# Design review: a nanobody against an ankyrin repeat protein

The target was an ankyrin repeat domain-containing protein from Enterobacteriaceae.

Target sequence: MTPANDVLSKQISELAYKGQWEPLLNVLENYPSFINAASEKGYTPLHQAAWHGAKRPVIGKLLRMGADKTLATYNKLQTPLDIALEKNR

Starting nanobody (VHH), with each chain numbered sequentially as shown: QVQLQESGGGLVQAGGSLRLSCAASGRTFRLFAVGWFRQAPGKEREFVATVSRNGDSTVYADFVKGRFTLSRDNAKNMVYLQMNSLKPEDTAVYYCGAGNAFAGATTTYYYPYWGQGTQVTVSS

This is the structural model for those sequences.
Amino acid sequence: MTPANDVLSKQISELAYKGQWEPLLNVLENYPSFINAASEKGYTPLHQAAWHGAKRPVIGKLLRMGADKTLATYNKLQTPLDIALEKNR
Amino acid sequence: QVQLQESGGGLVQAGGSLRLSCAASGRTFRLFAVGWFRQAPGKEREFVATVSRNGDSTVYADFVKGRFTLSRDNAKNMVYLQMNSLKPEDTAVYYCGAGNAFAGATTTYYYPYWGQGTQVTVSS
């Protein structure tokens, strides 16, 4: 169980890092408890969506699935909104 | 960013109780979930329990079986692990960690910040 959680969290983080929203959302629909799975640097799918400037349907879907917009990254302590503002999104 | 220090360990007879504390410094403590892990000699760190950053959700490892209670006091930047009905197999160094953990996040992967550990020894 525990190794599968790490593997799935790393897969989700990689998809979000690459901006691959359709595969990401498909995985999250199958494993909805991982909606806030963070990378080693503390980035959740919503943080990465903010970084990439993902379109509103993607952001909306993540929020409806329970993405937590108040979580902070580890290094800069940024919420998804902080990232969006920094990136002028 | 978060500095953590465990305390409250010691020697106790089987069936006894201990209360471990995790003291945090740094203004960002309230941003993260806090978990307890333990490590016996020659073993990897093993998940014990985690509490959400607001204190409204806790998850325990199966071996806990209701013997331990995890709570947090964000006003004091403290997390407490009340350990009851202790067994010799609970003997380990106990570590607190902090990070963006969610329900089901039971490995060290989710916790970048760690304390130095406190020894718990349970004798027969």

Nothing was measured; all structures and outcomes here are computed predictions.

## Candidate 1: Y109E

There was reason to expect that Y109E, in CDR3, made binding much weaker. Tyr109 had rested against the target's Asp6, Lys10 and Glu40, whereas the mutant could not be placed reliably on the target. Glutamate probably both removed a broad packing surface and brought negative charge close to two acidic side chains. The starting design remained the parent sequence.

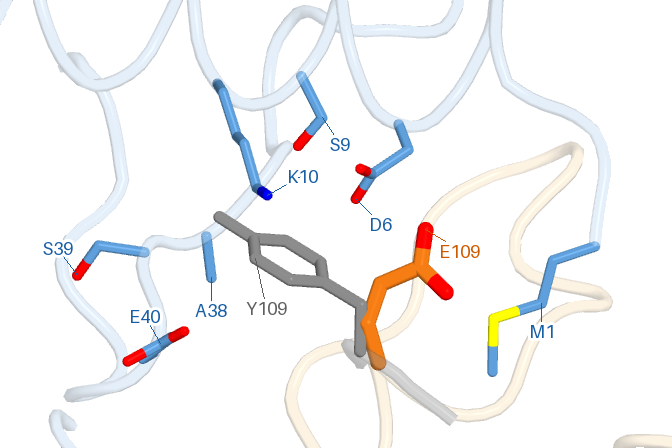
Y109E, with the old side chain in gray, the new one in orange and target residues, including Asp6, Lys10 and Glu40, in blue. Each close-up shows one of several predicted models, with close polar atoms joined by dashes; the description keeps to bonds found in a majority of the models.

## Candidate 2: F32M and R53A

Following F32M in CDR1 and R53A in CDR2, predicted binding was far worse than with the parent sequence. Phe32 had covered the target's Tyr74 and Leu77, while Arg53 had formed a salt bridge with Asp68, hydrogen-bonded to Thr70 and touched Leu71. No dependable complex emerged. Losing the charge pair was a plausible cause, but neither mutation was tested alone. Both were dropped.

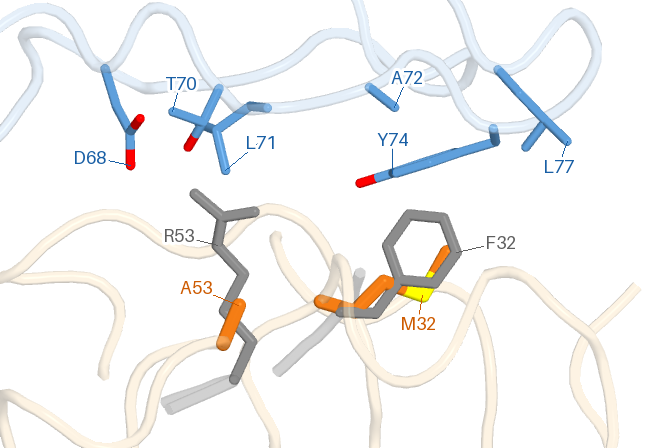
F32M and R53A beside target Asp68, Thr70, Tyr74 and Leu77.

## Candidate 3: Y113L

As a result of Y113L, in CDR3, modelled affinity was about unchanged. Tyr113 had hydrogen-bonded to the backbone of target Tyr74, and leucine made no lasting contact. Elsewhere, binder Asn100 gained packing against target Leu71, and binder Tyr109 against target Ser9. The hydrogen bond therefore seemed dispensable or offset by these gains. The parent sequence kept tyrosine.

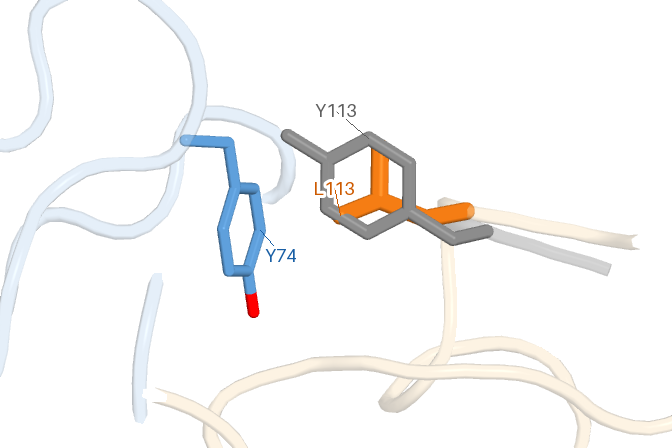
Y113L beside target Tyr74.

## Candidate 4: Y109V and Y113A

The CDR3 pair Y109V and Y113A gave what was predicted to be a much worse binder. Tyr109 had lain across target Asp6, Lys10 and Glu40, and Tyr113 had bonded to the Tyr74 backbone; the mutant's placement was uncertain. Since position 113 had tolerated leucine, suspicion fell on valine being too short at 109, although alanine could have contributed. Neither was kept.

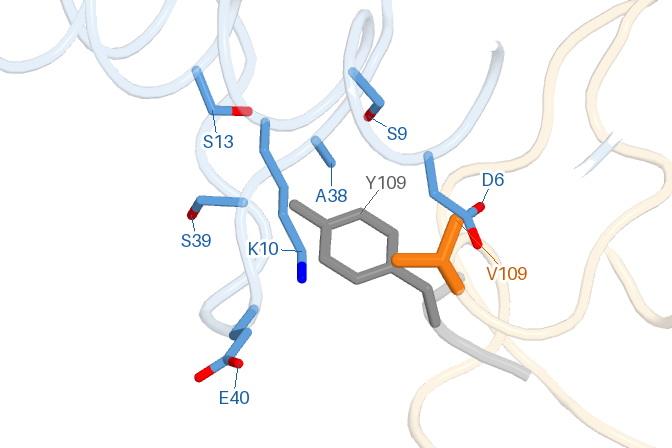
Y109V among target Asp6, Lys10 and Glu40.

## Candidate 5: L31V

L31V, in CDR1, was expected to weaken binding and was set aside. Leu31 had only grazed the target's Ala72 and Leu77, and valine held no consistent contact. Such marginal contacts did not explain the loss well; a β-branched side chain may have altered the loop beside binder Phe32.

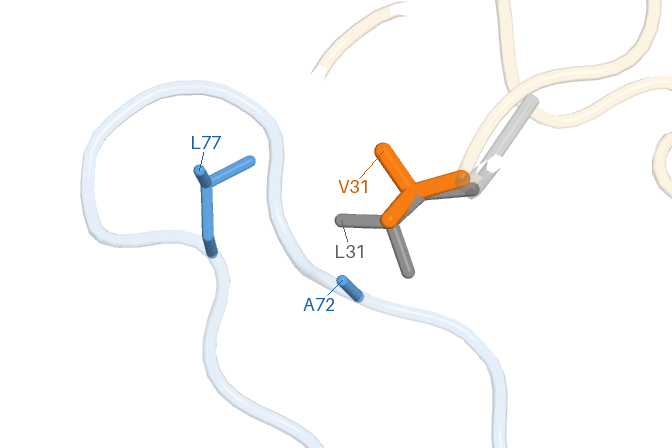
L31V near target Ala72 and Leu77.

## Candidate 6: T28I and F32D

After T28I and F32D, both in CDR1, the nanobody was predicted to bind far less well than the parent sequence. Both original residues had leaned on target Leu77, and Phe32 on Tyr74 as well. The mutant found no convincing binding mode. Burying aspartate against this hydrophobic patch seemed the likelier problem, but isoleucine's effect was not isolated. Both were discarded.

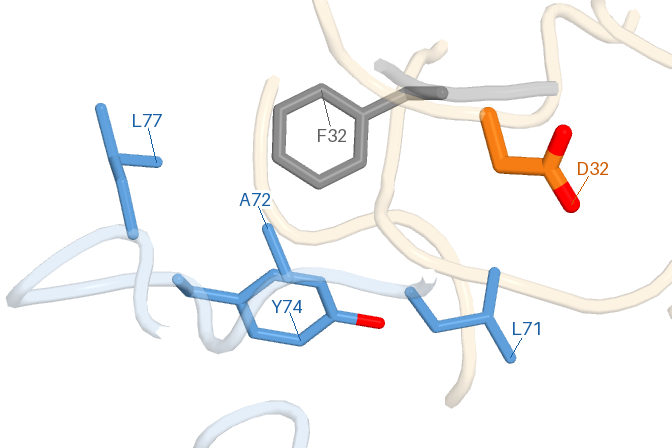
F32D, overlaid on the parent sequence's pose, with target Tyr74 and Leu77.

## Candidate 7: G104D and Y110F

With G104D and Y110F in CDR3, much of the computed affinity was lost. The Gly104 backbone had hydrogen-bonded to target Asn5, and Tyr110 to Ser9 and the Asn5 backbone. The new complex was too uncertain to interpret. Phenylalanine lacks the hydroxyl for those tyrosine bonds, and aspartate restricts a backbone that glycine leaves flexible, so either could have been responsible. Neither was retained.

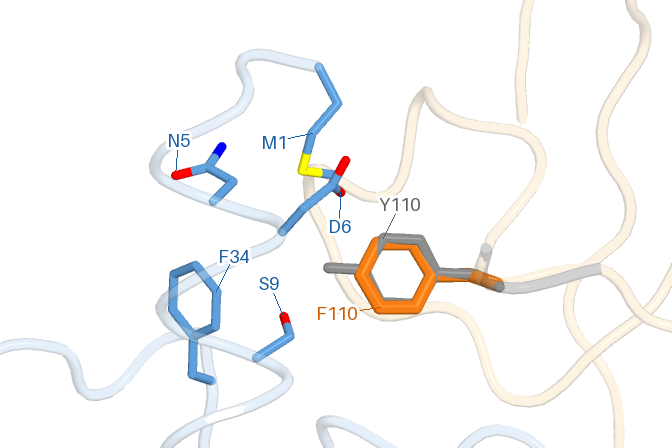
Y110F beside target Asn5, Asp6 and Ser9.

## Candidate 8: Y110Q

Y110Q alone was marked in the predictions as a probably worse binder. Glutamine gave up the tyrosine's contacts with target Asn5 and Ser9, bonding instead to the Ala38 backbone and, through its own backbone, to Tyr74. Binder Asn100, Phe102 and Tyr109 gained packing, while binder Arg53 lost its contact with target Leu71. The rearrangement apparently could not replace a ring that both packed and hydrogen-bonded against the target's first helix. Tyr110 stayed.

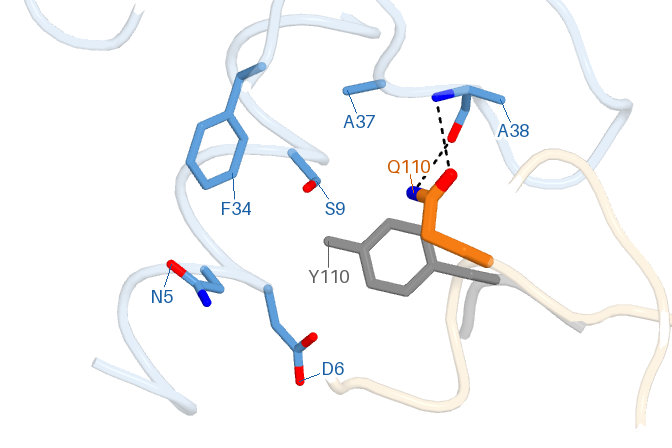
Y110Q with target Asn5, Ser9 and Ala38.

## Candidate 9: G99R

There were grounds to expect much weaker binding from G99R, in CDR3. Gly99 had only brushed target Tyr74, yet the arginine mutant had no well-defined position on the target. Lost contacts could hardly account for that; more likely, a long side chain did not fit or distorted the loop. Glycine was retained.

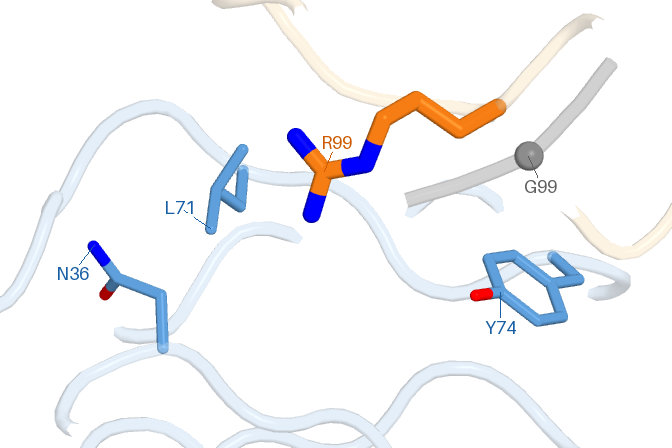
G99R near target Asn36, Leu71 and Tyr74.

## Candidate 10: R53K and T107S

Following R53K in CDR2 and T107S in CDR3, predicted binding was better than with the parent sequence. Lys53 preserved the salt bridge to target Asp68, a hydrogen bond to Thr70 and packing against Thr70 and Leu71, losing only the bond to the Thr70 backbone. Thr107 had touched target Thr2 and bonded to Asp6, whereas serine scarcely reached Asp6. Binder Tyr109 gained contact with target Ser9.

These changes offered no clear explanation, and neither mutation could be credited alone. Both entered the parent sequence.

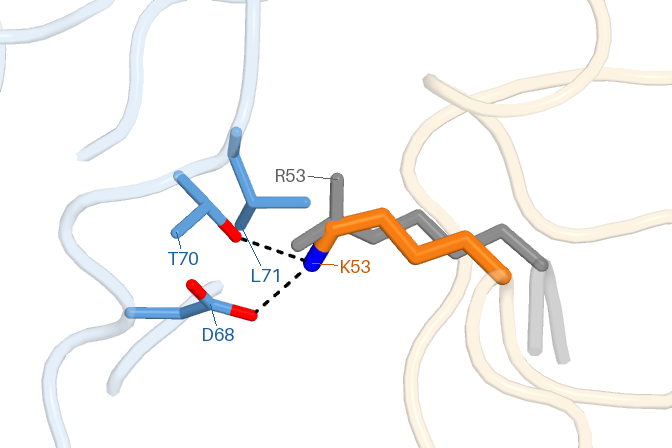
R53K beside target Asp68, Thr70 and Leu71.

## Candidate 11: P112N

As a result of P112N, in CDR3, modelled affinity rose. Asparagine sat against target Tyr74 as proline had, and binder Tyr109 added packing against target Ser39. Releasing proline's backbone constraint may have let the loop settle more closely. P112N was carried forward.

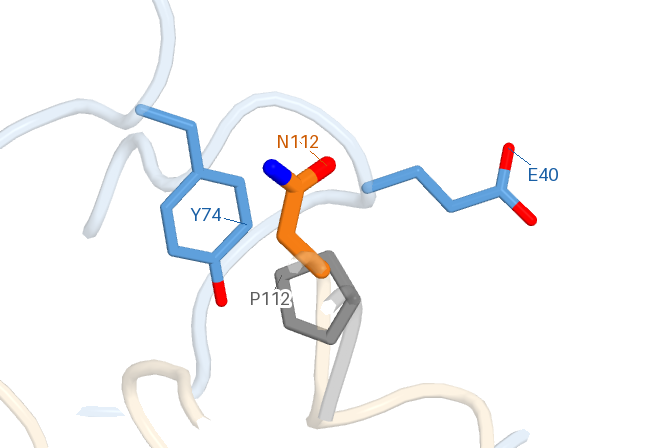
P112N with target Glu40 and Tyr74.

## Candidate 12: Y109N and Y113T

The prediction for Y109N with Y113T was a much poorer binder. By now Tyr109 spanned target Asp6, Ser9, Lys10, Ser39 and Glu40 and bonded to the Ala38 backbone, while Tyr113 both touched and bonded to Tyr74. The mutant yielded no trustworthy complex. This fitted a need for a large ring at 109, though Y113T was again a possible contributor. The parent sequence stood.

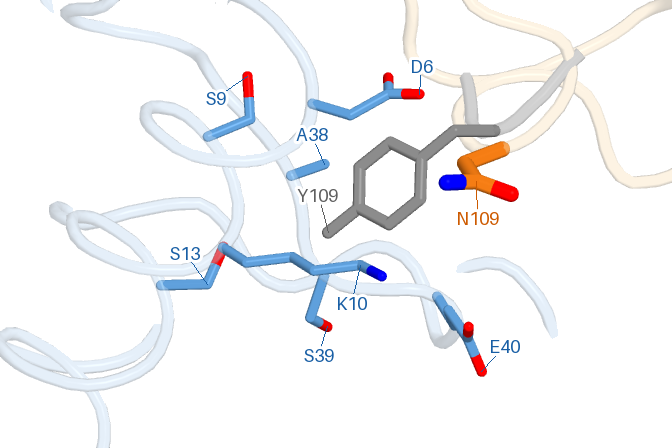
Y109N among target Asp6, Ser9, Lys10 and Glu40.

## Candidate 13: K53H

There was reason to expect weaker binding from K53H. Histidine hydrogen-bonded to target Asp68 and Thr70 and touched Leu71, but lysine's salt bridge was gone. Binder Tyr109 also lost packing against target Ser9 and Ser39, although binder Gln1 and Ser107 gained contacts with target Leu77 and Asp6, respectively. Histidine is mostly neutral, which suggested that charge mattered here beyond hydrogen bonding. Lys53 stayed.

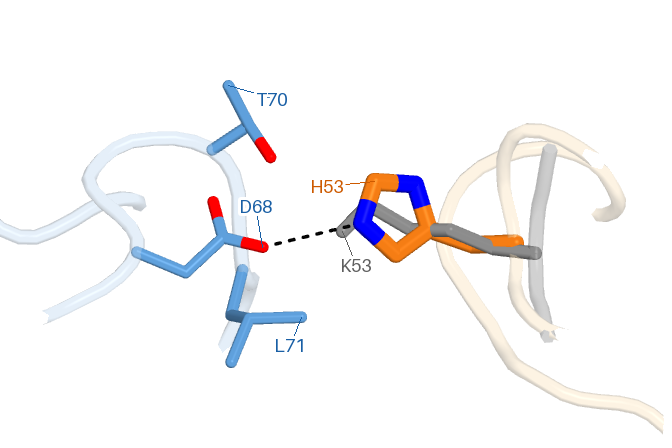
K53H beside target Asp68, Thr70 and Leu71.

## Candidate 14: K53N and F102Q

After K53N in CDR2 and F102Q in CDR3, computed binding fell far below that of the parent sequence. Lys53 had paired with target Asp68, and Phe102 had nestled against Ser33, Phe34 and Ala37. No reliable arrangement remained. The two amides removed a charge and a hydrophobic ring together, so their effects could not be separated. Both were dropped.

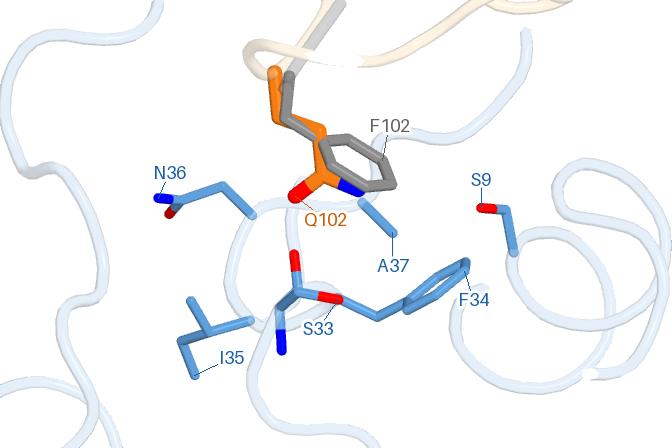
F102Q, overlaid on the parent sequence's pose, with target Ser33, Phe34 and Ala37.

## Candidate 15: T106N

T106N, in CDR3, resulted in a gain of predicted affinity. Both threonine and asparagine made only glancing contact with target Asn5. However, binder Ser107 gained a hydrogen bond to target Asp6 and binder Tyr110 packed against that residue too, while binder Leu31 lost packing against target Ala72. The benefit was probably indirect, through loop shape. T106N joined the parent sequence.

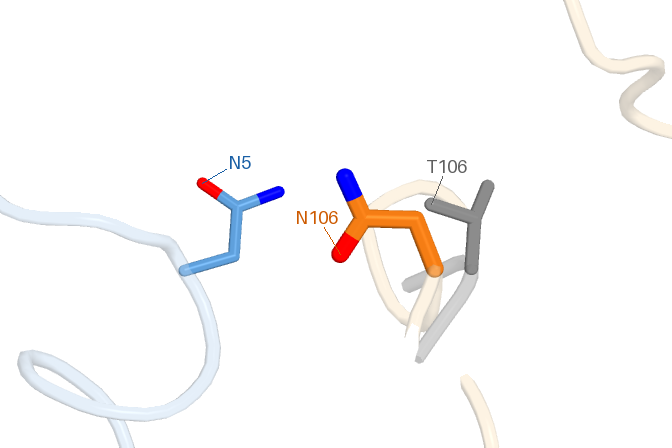
T106N near target Asn5.

## Candidate 16: N100L

N100L, in CDR3, was predicted to give a far worse binder. Asn100 had hydrogen-bonded to the backbones of target Gly42 and Ala72, packed against Leu71 and Tyr74, and bonded to Tyr74 through its own backbone. The mutant could not be positioned with confidence. Leucine is similar in size but lacks the amide, so it probably left those target backbone groups unsatisfied. Asn100 was kept.

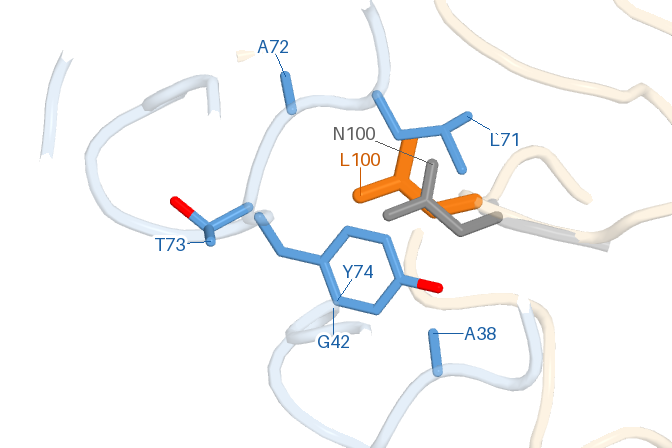
N100L, overlaid on the parent sequence's pose, with target Gly42, Ala72 and Tyr74.

## The resulting design

The best design was candidate 15, carrying R53K, T106N, T107S and P112N. Its predicted binding was far better than the starting design's, and its interface was modelled with confidence.

Final sequence: QVQLQESGGGLVQAGGSLRLSCAASGRTFRLFAVGWFRQAPGKEREFVATVSKNGDSTVYADFVKGRFTLSRDNAKNMVYLQMNSLKPEDTAVYYCGAGNAFAGANSTYYYNYWGQGTQVTVSS

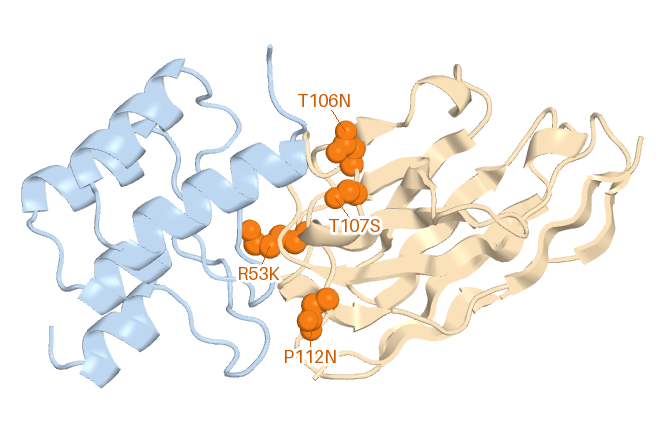
The whole final complex, with the target in pale blue, the binder in pale orange and side chains that differ from the start as orange spheres.

## What this target wants from a binder

The predictions favored an interface carried mainly by CDR3. Single mutations supported an amide at binder position 100, to bond with the target backbone at Gly42 and Ala72, and tyrosines at 109 and 110, to cover the target helix from Asn5 to Lys10 and the loop around Glu40. In CDR2, they favored a positive charge at position 53 opposite target Asp68.

Binder Phe32, against target Tyr74 and Leu77, and binder Phe102, against target Phe34, appeared to supply hydrophobic packing worth keeping. Like binder Gly104, however, they were changed only in paired mutations.

The predictions disfavored acidic or smaller residues at binder position 109, glutamine at 110, leucine at 100 and neutral residues at 53. Light contact did not make a position safe to change, as G99R and L31V showed, although position 113 tolerated leucine. The isolated gains came from asparagines at 106 and 112, which seemed to help neighboring CDR3 residues fit the target while leaving the main contacts intact.